Editing a minibinder against a bacterial Nif11 domain-containing protein

Target sequence: MTVANAQTFIKRGLIDSELRARLNRASDSGEIQKILEEENMGFTPGEFDEAFHHALTDCQTTDAANQTKEFKGWWDLLFQTF

Starting binder: SNAAAEIAKELIEEYRRVKGLMDEETARDLILRAVRRLIEKNGISKEEFLKEFENAVEDLDDLEELYEEVLEELEED

Folding the sequences together gives this model.
């Protein structure tokens, strides 16, 4: 269920620019967690890592894999801002 | 130092990933928010990081504006 939440987040985050903008405005990891829990998408860092690997395995094109890697790059950078 | 060079290269890769996913202004904003935190957390001087960042962006025309903004960010108090 918790890995499933992270999988849902990756799928939604790739297409939902308003969710990404909302997360980009967060000032700390606590605000990120609150946003995700409000959206019923709560997960741990380990669960995100597992979901990311599942998403890469499911990709059938280089473009899809590149987008998935770009998403993880954004997610990692966001936490470096705190 | 090796740490400064690694951080510079990682930030450039992350910049390009966010630019690809979203847009250039968002990518620059996130890099600028992250750079001071990263050099502080890793005990790297501003001067040491700027030297390695300049080396990493050398001859990469698409990164000239990012370099100038990082320079301005780190030269402020």
């Amino acid at each position: 269920m918790t890995v499933a939440n992270a999988q849902t987040f990756i799928k939604r985050g790739l297409i939902d620019s308003e969710l990404r903008a909302r997360l980009n405005r967060a000032s700390d990891s606590g605000e990120i967690q609150k946003i995700l829990e409000e959206e019923n998408m709560g997960f741990t860092p380990g669960e995100f890592d597992e979901a990311f690997h599942h998403a890469l395995t499911d990709c059938q094109t280089t473009d899809a894999a590149n987008q998935t890697k770009e998403f993880k790059g954004w997610w990692d950078l966001l936490f470096q801002t705190f | 130092s090796n740490a400064a060079a690694e951080i510079a290269k990682e930030l450039i890769e992350e910049y390009r990933r966010v630019k690809g996913l979203m847009d250039e202004e968002t990518a620059r904003d996130l890099i600028l928010r992250a750079v001071r935190r990263l050099i502080e957390k890793n005990g790297i001087s501003k001067e040491e990081f700027l030297k390695e960042f300049e080396n990493a962006v050398e001859d990469l025309d698409d990164l000239e504006e990012l370099y100038e903004e990082v320079l301005e960010e780190l030269e402020e108090d």

Every structure and binding outcome here is a computed prediction, not a measurement.

Step 1. The starting binder, our first parent sequence, receives L21F and R33M. L21 in helix 1 lies against target E70, F71 and W74, while R33 in helix 2 touches target T81 and hydrogen-bonds to the backbone of N24 and A26. The pair is predicted to be strongly deleterious. F21 keeps its neighbors and adds target R20, but M33 only grazes N24. Methionine cannot replace arginine's hydrogen bonds, a plausible cost, though either edit could be responsible.

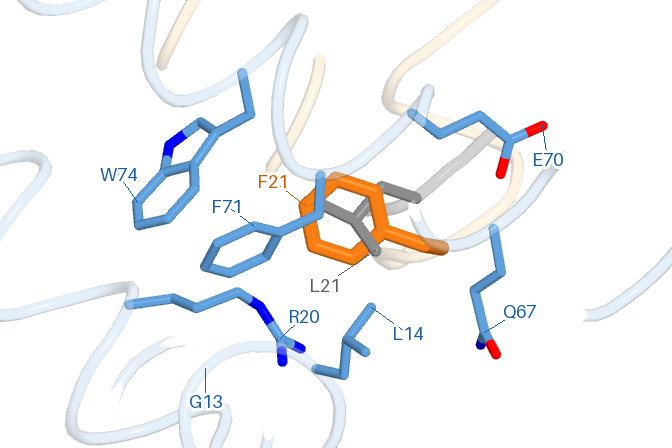
L21F near target R20, E70, F71 and W74, with the old side chain gray, the new one orange and target residues blue. In every panel, a dashed line is a polar contact in that particular model; some don't hold up in repeat predictions, and the text doesn't count them.

Step 2. L21I and R33S change the same two contacts, the leucine beside target W74 and the arginine reaching N24 and A26. Predicted binding is far weaker. No reliable bound arrangement emerges, so the new contacts are unknown. Serine is probably too short to stand in for arginine, and isoleucine's early branch may also fit poorly.

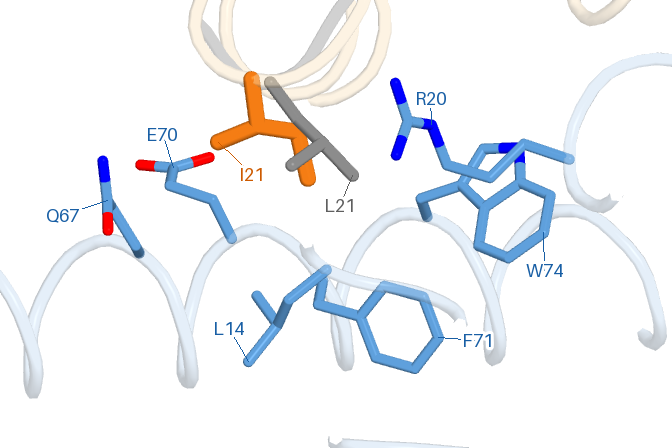
L21I beside target E70, F71 and W74.

Step 3. I31L rearranges a helix 2 side chain that rests on target L77. This is predicted to be beneficial, and the variant becomes the parent sequence. L31 itself only brushes L77, but binder V18 now meets that residue and binder E10 hydrogen-bonds to target Q80. Leucine may let the helices settle more comfortably, even though binder E14 ends up near the similarly charged target D76.

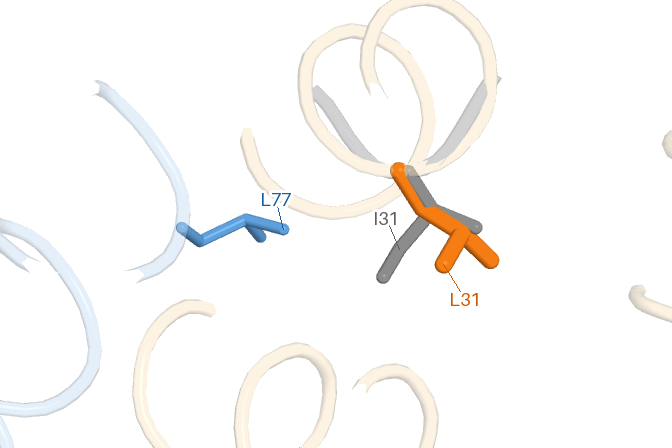
I31L next to target L77.

Step 4. V18A trims a helix 1 valine touching target W74 and L77. The edit is predicted to be neutral and is not kept. A18 still meets W74, while contact with target R20 passes from binder M22 to L21. A small nonpolar group seems sufficient here.

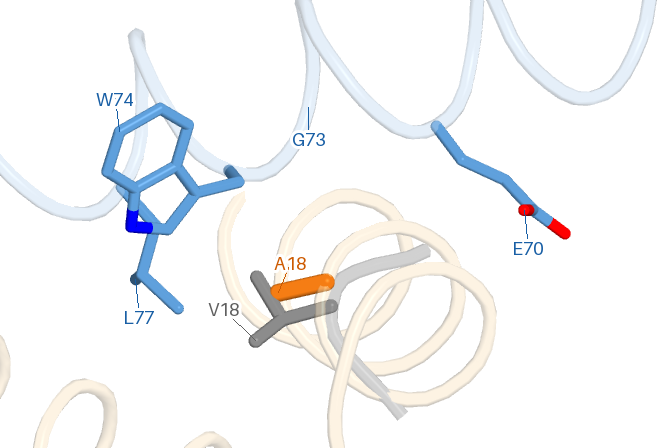
V18A with target E70, G73, W74 and L77.

Step 5. L11I and R17H both fall in helix 1, where L11 skims target L77 and Q80 and R17 lies along E70 and G73. The variant is predicted to bind more weakly. I11 gains firmer contact with L77 and H17 hydrogen-bonds to the target K69 backbone, but a backbone hydrogen bond from binder L21 to target E70 disappears. That bond also vanished in step 4 without penalty, so the contacts leave this result unexplained.

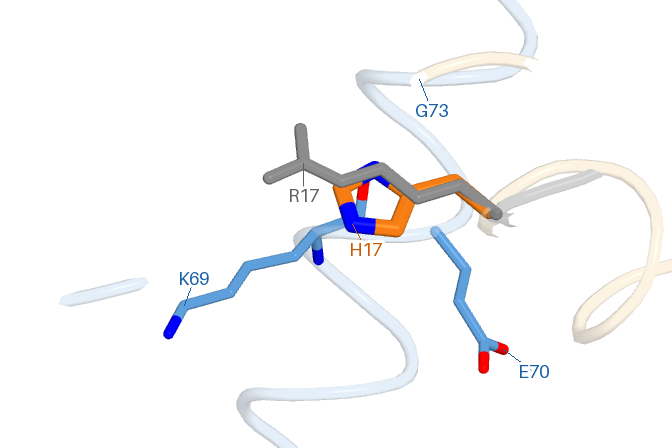
R17H alongside target K69, E70 and G73.

Step 6. A34G and R37L alter helix 2. A34 sits against target Q80 and T81, and R37 touches T81 and F82 while hydrogen-bonding to the F82 backbone. The prediction is strongly deleterious. The binder docks differently, with L37 on target L77, Q80 and T81 and G34 hardly engaged. Glycine may loosen the helix, and leucine's side chain cannot donate a hydrogen bond, so both could contribute.

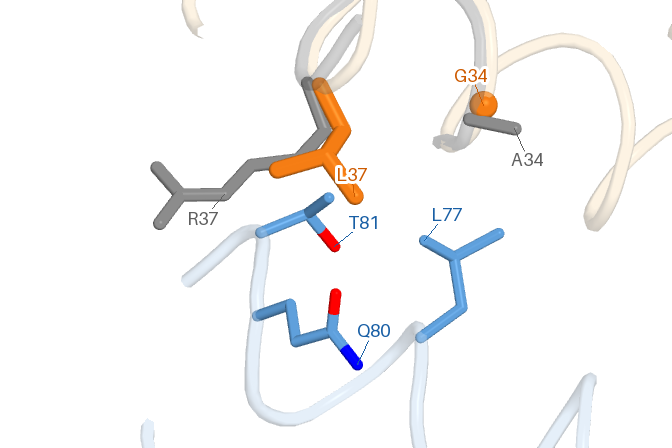
R37L and A34G near target L77, Q80 and T81, with the old binder overlaid on the new pose.

Step 7. E14N shortens and neutralizes a helix 1 glutamate that touches target L77, hydrogen-bonds to Q80 and sits near the acidic D76. The edit is predicted to be deleterious. N14 keeps the L77 and Q80 interactions and removes the like-charge pairing, while binder L21 loses its backbone bond. Glutamate's longer reach or greater helix preference may outweigh any repulsion.

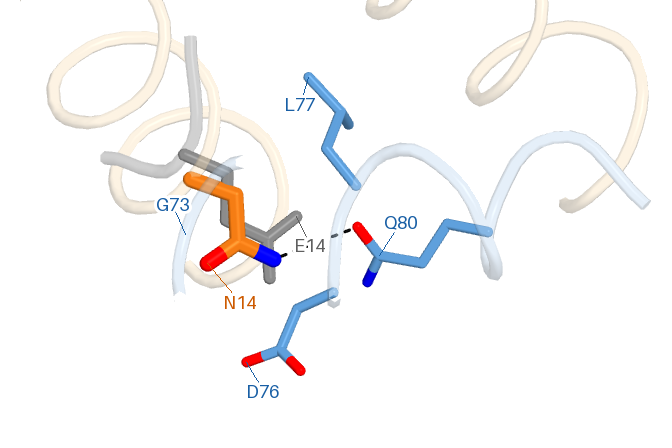
E14N among target G73, D76, L77 and Q80.

Step 8. A34S adds a hydroxyl to the alanine nestled against target Q80 and T81. Binding is predicted to weaken sharply. The binder shifts, S34 makes only glancing contact with target L77 and T81, and binder E10 and E14 both lose their hydrogen bonds to Q80. A new salt bridge between binder R17 and target E70 evidently does not compensate. The site probably has little room for a polar group.

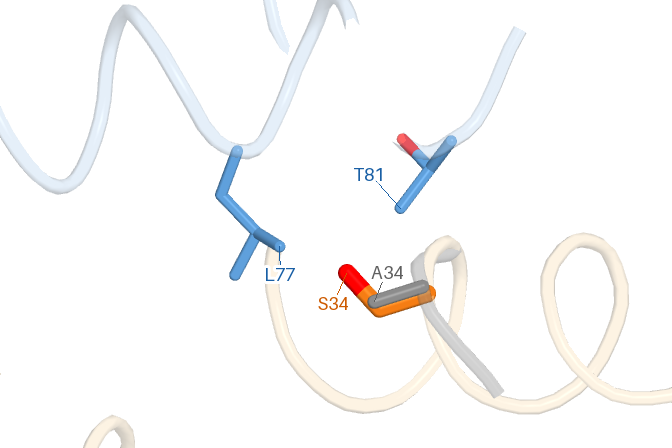
A34S near target L77 and T81, with the old binder superimposed on the new pose.

Step 9. M22F replaces a helix 1 methionine lying on target R20 and W74, and K41R replaces a helix 2 lysine bonded to the target F82 backbone. Together they are predicted to be strongly deleterious. Both new residues retain those contacts, but binder L21 loses its packing against W74 and its backbone bond to E70. The rigid ring may displace its neighbor, although K41R cannot be excluded.

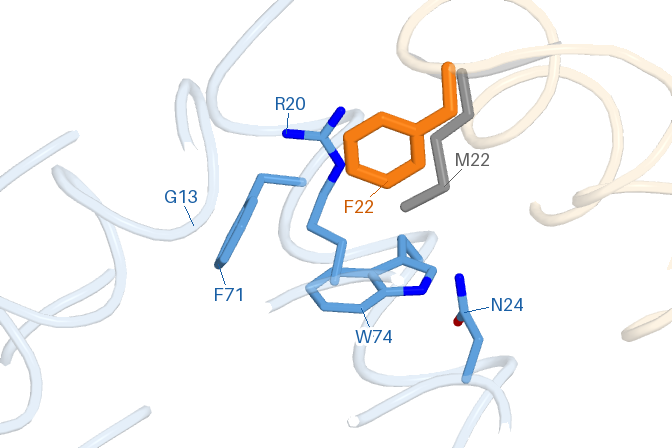
M22F with target R20, N24, F71 and W74.

Step 10. E14V and V18I change the glutamate bonded to target Q80 and the valine touching W74 and L77. This variant is predicted to bind much more weakly. V14 meets target G73 and L77, I18 meets G73 and W74, and neither binder position 10 nor 14 now hydrogen-bonds to Q80. Losing those polar links is a likely cost, and extra bulk at 18 may add to it.

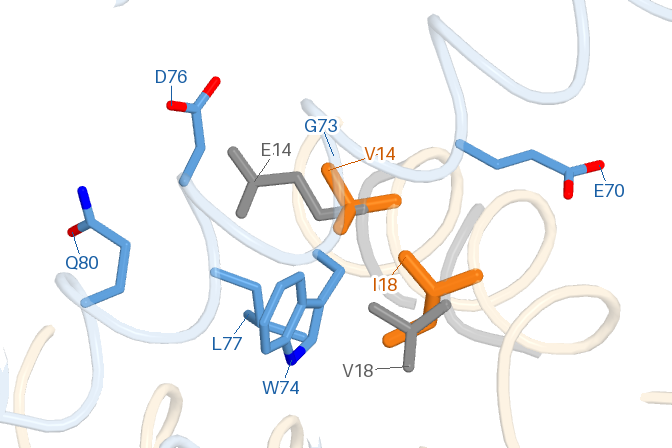
E14V and V18I facing target G73, W74, L77 and Q80.

Step 11. Y15M changes a helix 1 tyrosine that just reaches target L77, and L38A shortens a helix 2 leucine resting on Q80. A large loss of binding is predicted. M15 remains marginal, A38 has no lasting target contact, and binder E10 loses its bond to Q80. Removing two bulky side chains may undermine both the interface and the binder's own packing.

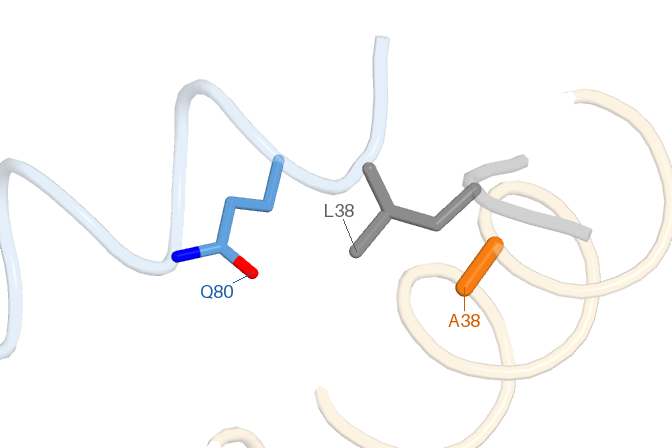
L38A opposite target Q80.

Step 12. E14Q is paired with L30A. E14 contacts target L77 and Q80, and L30 in helix 2 spans target N24 and L77. The combination is predicted to be highly deleterious. The binder has no dependable placement, leaving no contacts to interpret. Alanine might leave a hydrophobic gap, but step 7 suggests that an amide at 14 could also hurt.

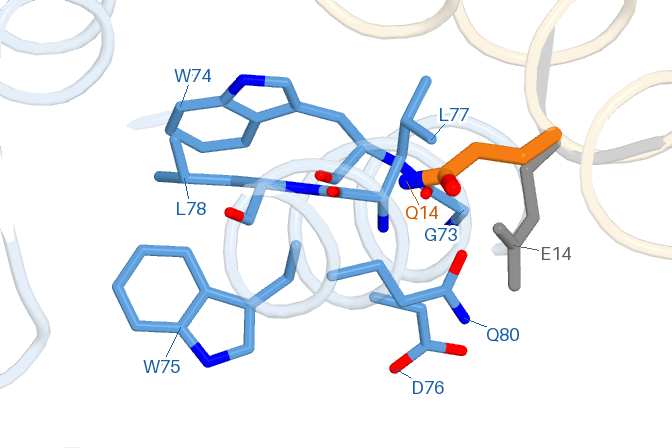
E14Q near target D76, L77 and Q80, with the variant placed on the earlier design's pose.

Step 13. R33S now comes alone, replacing the arginine that touches target T81 and bonds to the N24 and A26 backbone. Predicted binding falls steeply. Again the complex cannot be modelled with confidence. This edit alone could account for a loss like that in step 2, probably because serine cannot reach the backbone carbonyls available to arginine.

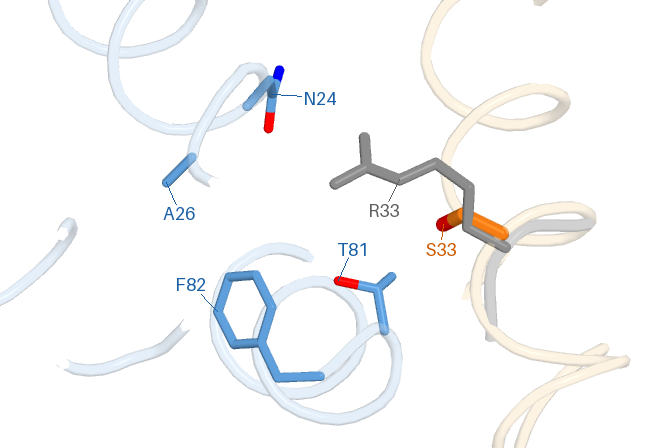
R33S near target N24, A26, T81 and F82, with the variant placed on the earlier design's pose.

Step 14. L30I and R37H modify the leucine on target N24 and L77 and the arginine on T81 and F82. The predicted effect is strongly deleterious. With no trustworthy docking, the explanation is tentative: histidine may fall short of the F82 backbone, and isoleucine may not fill the space as leucine does.

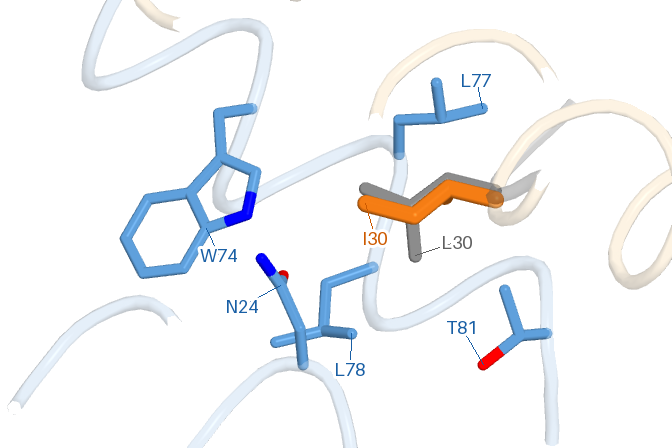
L30I among target N24, W74, L77, L78 and T81.

Step 15. R17A shortens the arginine lying along target E70 and G73, and L63A changes a helix 4 leucine with no persistent target contact. The variant is predicted to bind more tightly and becomes the parent sequence. A17 keeps both contacts, and A63 stays off the interface. Alanine may offer similar packing without immobilizing a long, flexible side chain, but an indirect contribution from L63A is also possible.

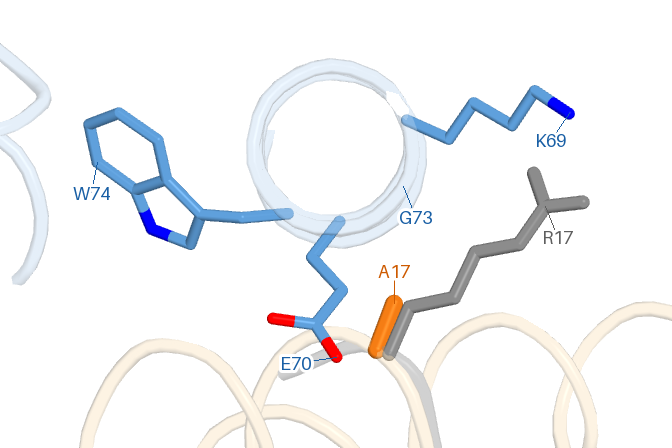
R17A beside target K69, E70, G73 and W74.

Step 16. E10S and G20A edit helix 1, where E10 hydrogen-bonds to target Q80 and G20 lightly brushes E70. The pair is predicted to be neutral, so the parent sequence stays. S10 no longer engages the target, A20 settles against E70, and binder L21 loses its backbone bond. Either the E10 bond matters little or the added packing offsets its loss.

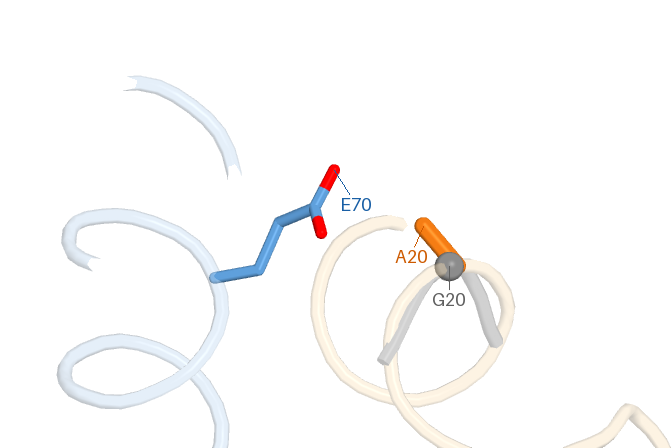
G20A next to target E70.

The best design comes from step 15, carries I31L, R17A and L63A, and is predicted to bind far more tightly than the start, with a confidently modelled interface.

Final binder: SNAAAEIAKELIEEYRAVKGLMDEETARDLLLRAVRRLIEKNGISKEEFLKEFENAVEDLDDAEELYEEVLEELEED

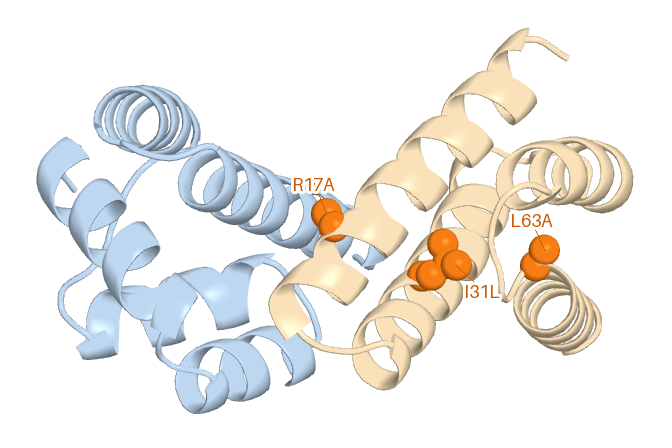
The whole final complex, with the target pale blue, the binder pale orange and side chains that differ from the start as orange spheres.

For this target, the predictions favor two binder helices that cover target W74 and L77 with nonpolar side chains, flanked by hydrogen bonds. Helix 2 has the clearest requirements: a long hydrogen-bond donor at 33, where arginine reaches the target N24 and A26 backbone, and a small nonpolar alanine at 34 against Q80 and T81. Leucine is preferred to isoleucine at binder position 31. Binder L30, L38 and R37, which joins K41 in bonding to the target F82 backbone, also look worth keeping, though that evidence comes from paired edits.

On helix 1, the predictions favor glutamate at 14 despite nearby target D76 and, less certainly, L21 and M22 against target W74. Alanine is tolerated at binder position 18 and suits 17, at least alongside L63A. They disfavor shortening R33, making position 34 polar and, in the pairs tried, placing aromatic rings at 21 or 22. An extra contact or the removal of a like-charge pairing does not by itself ensure tighter predicted binding.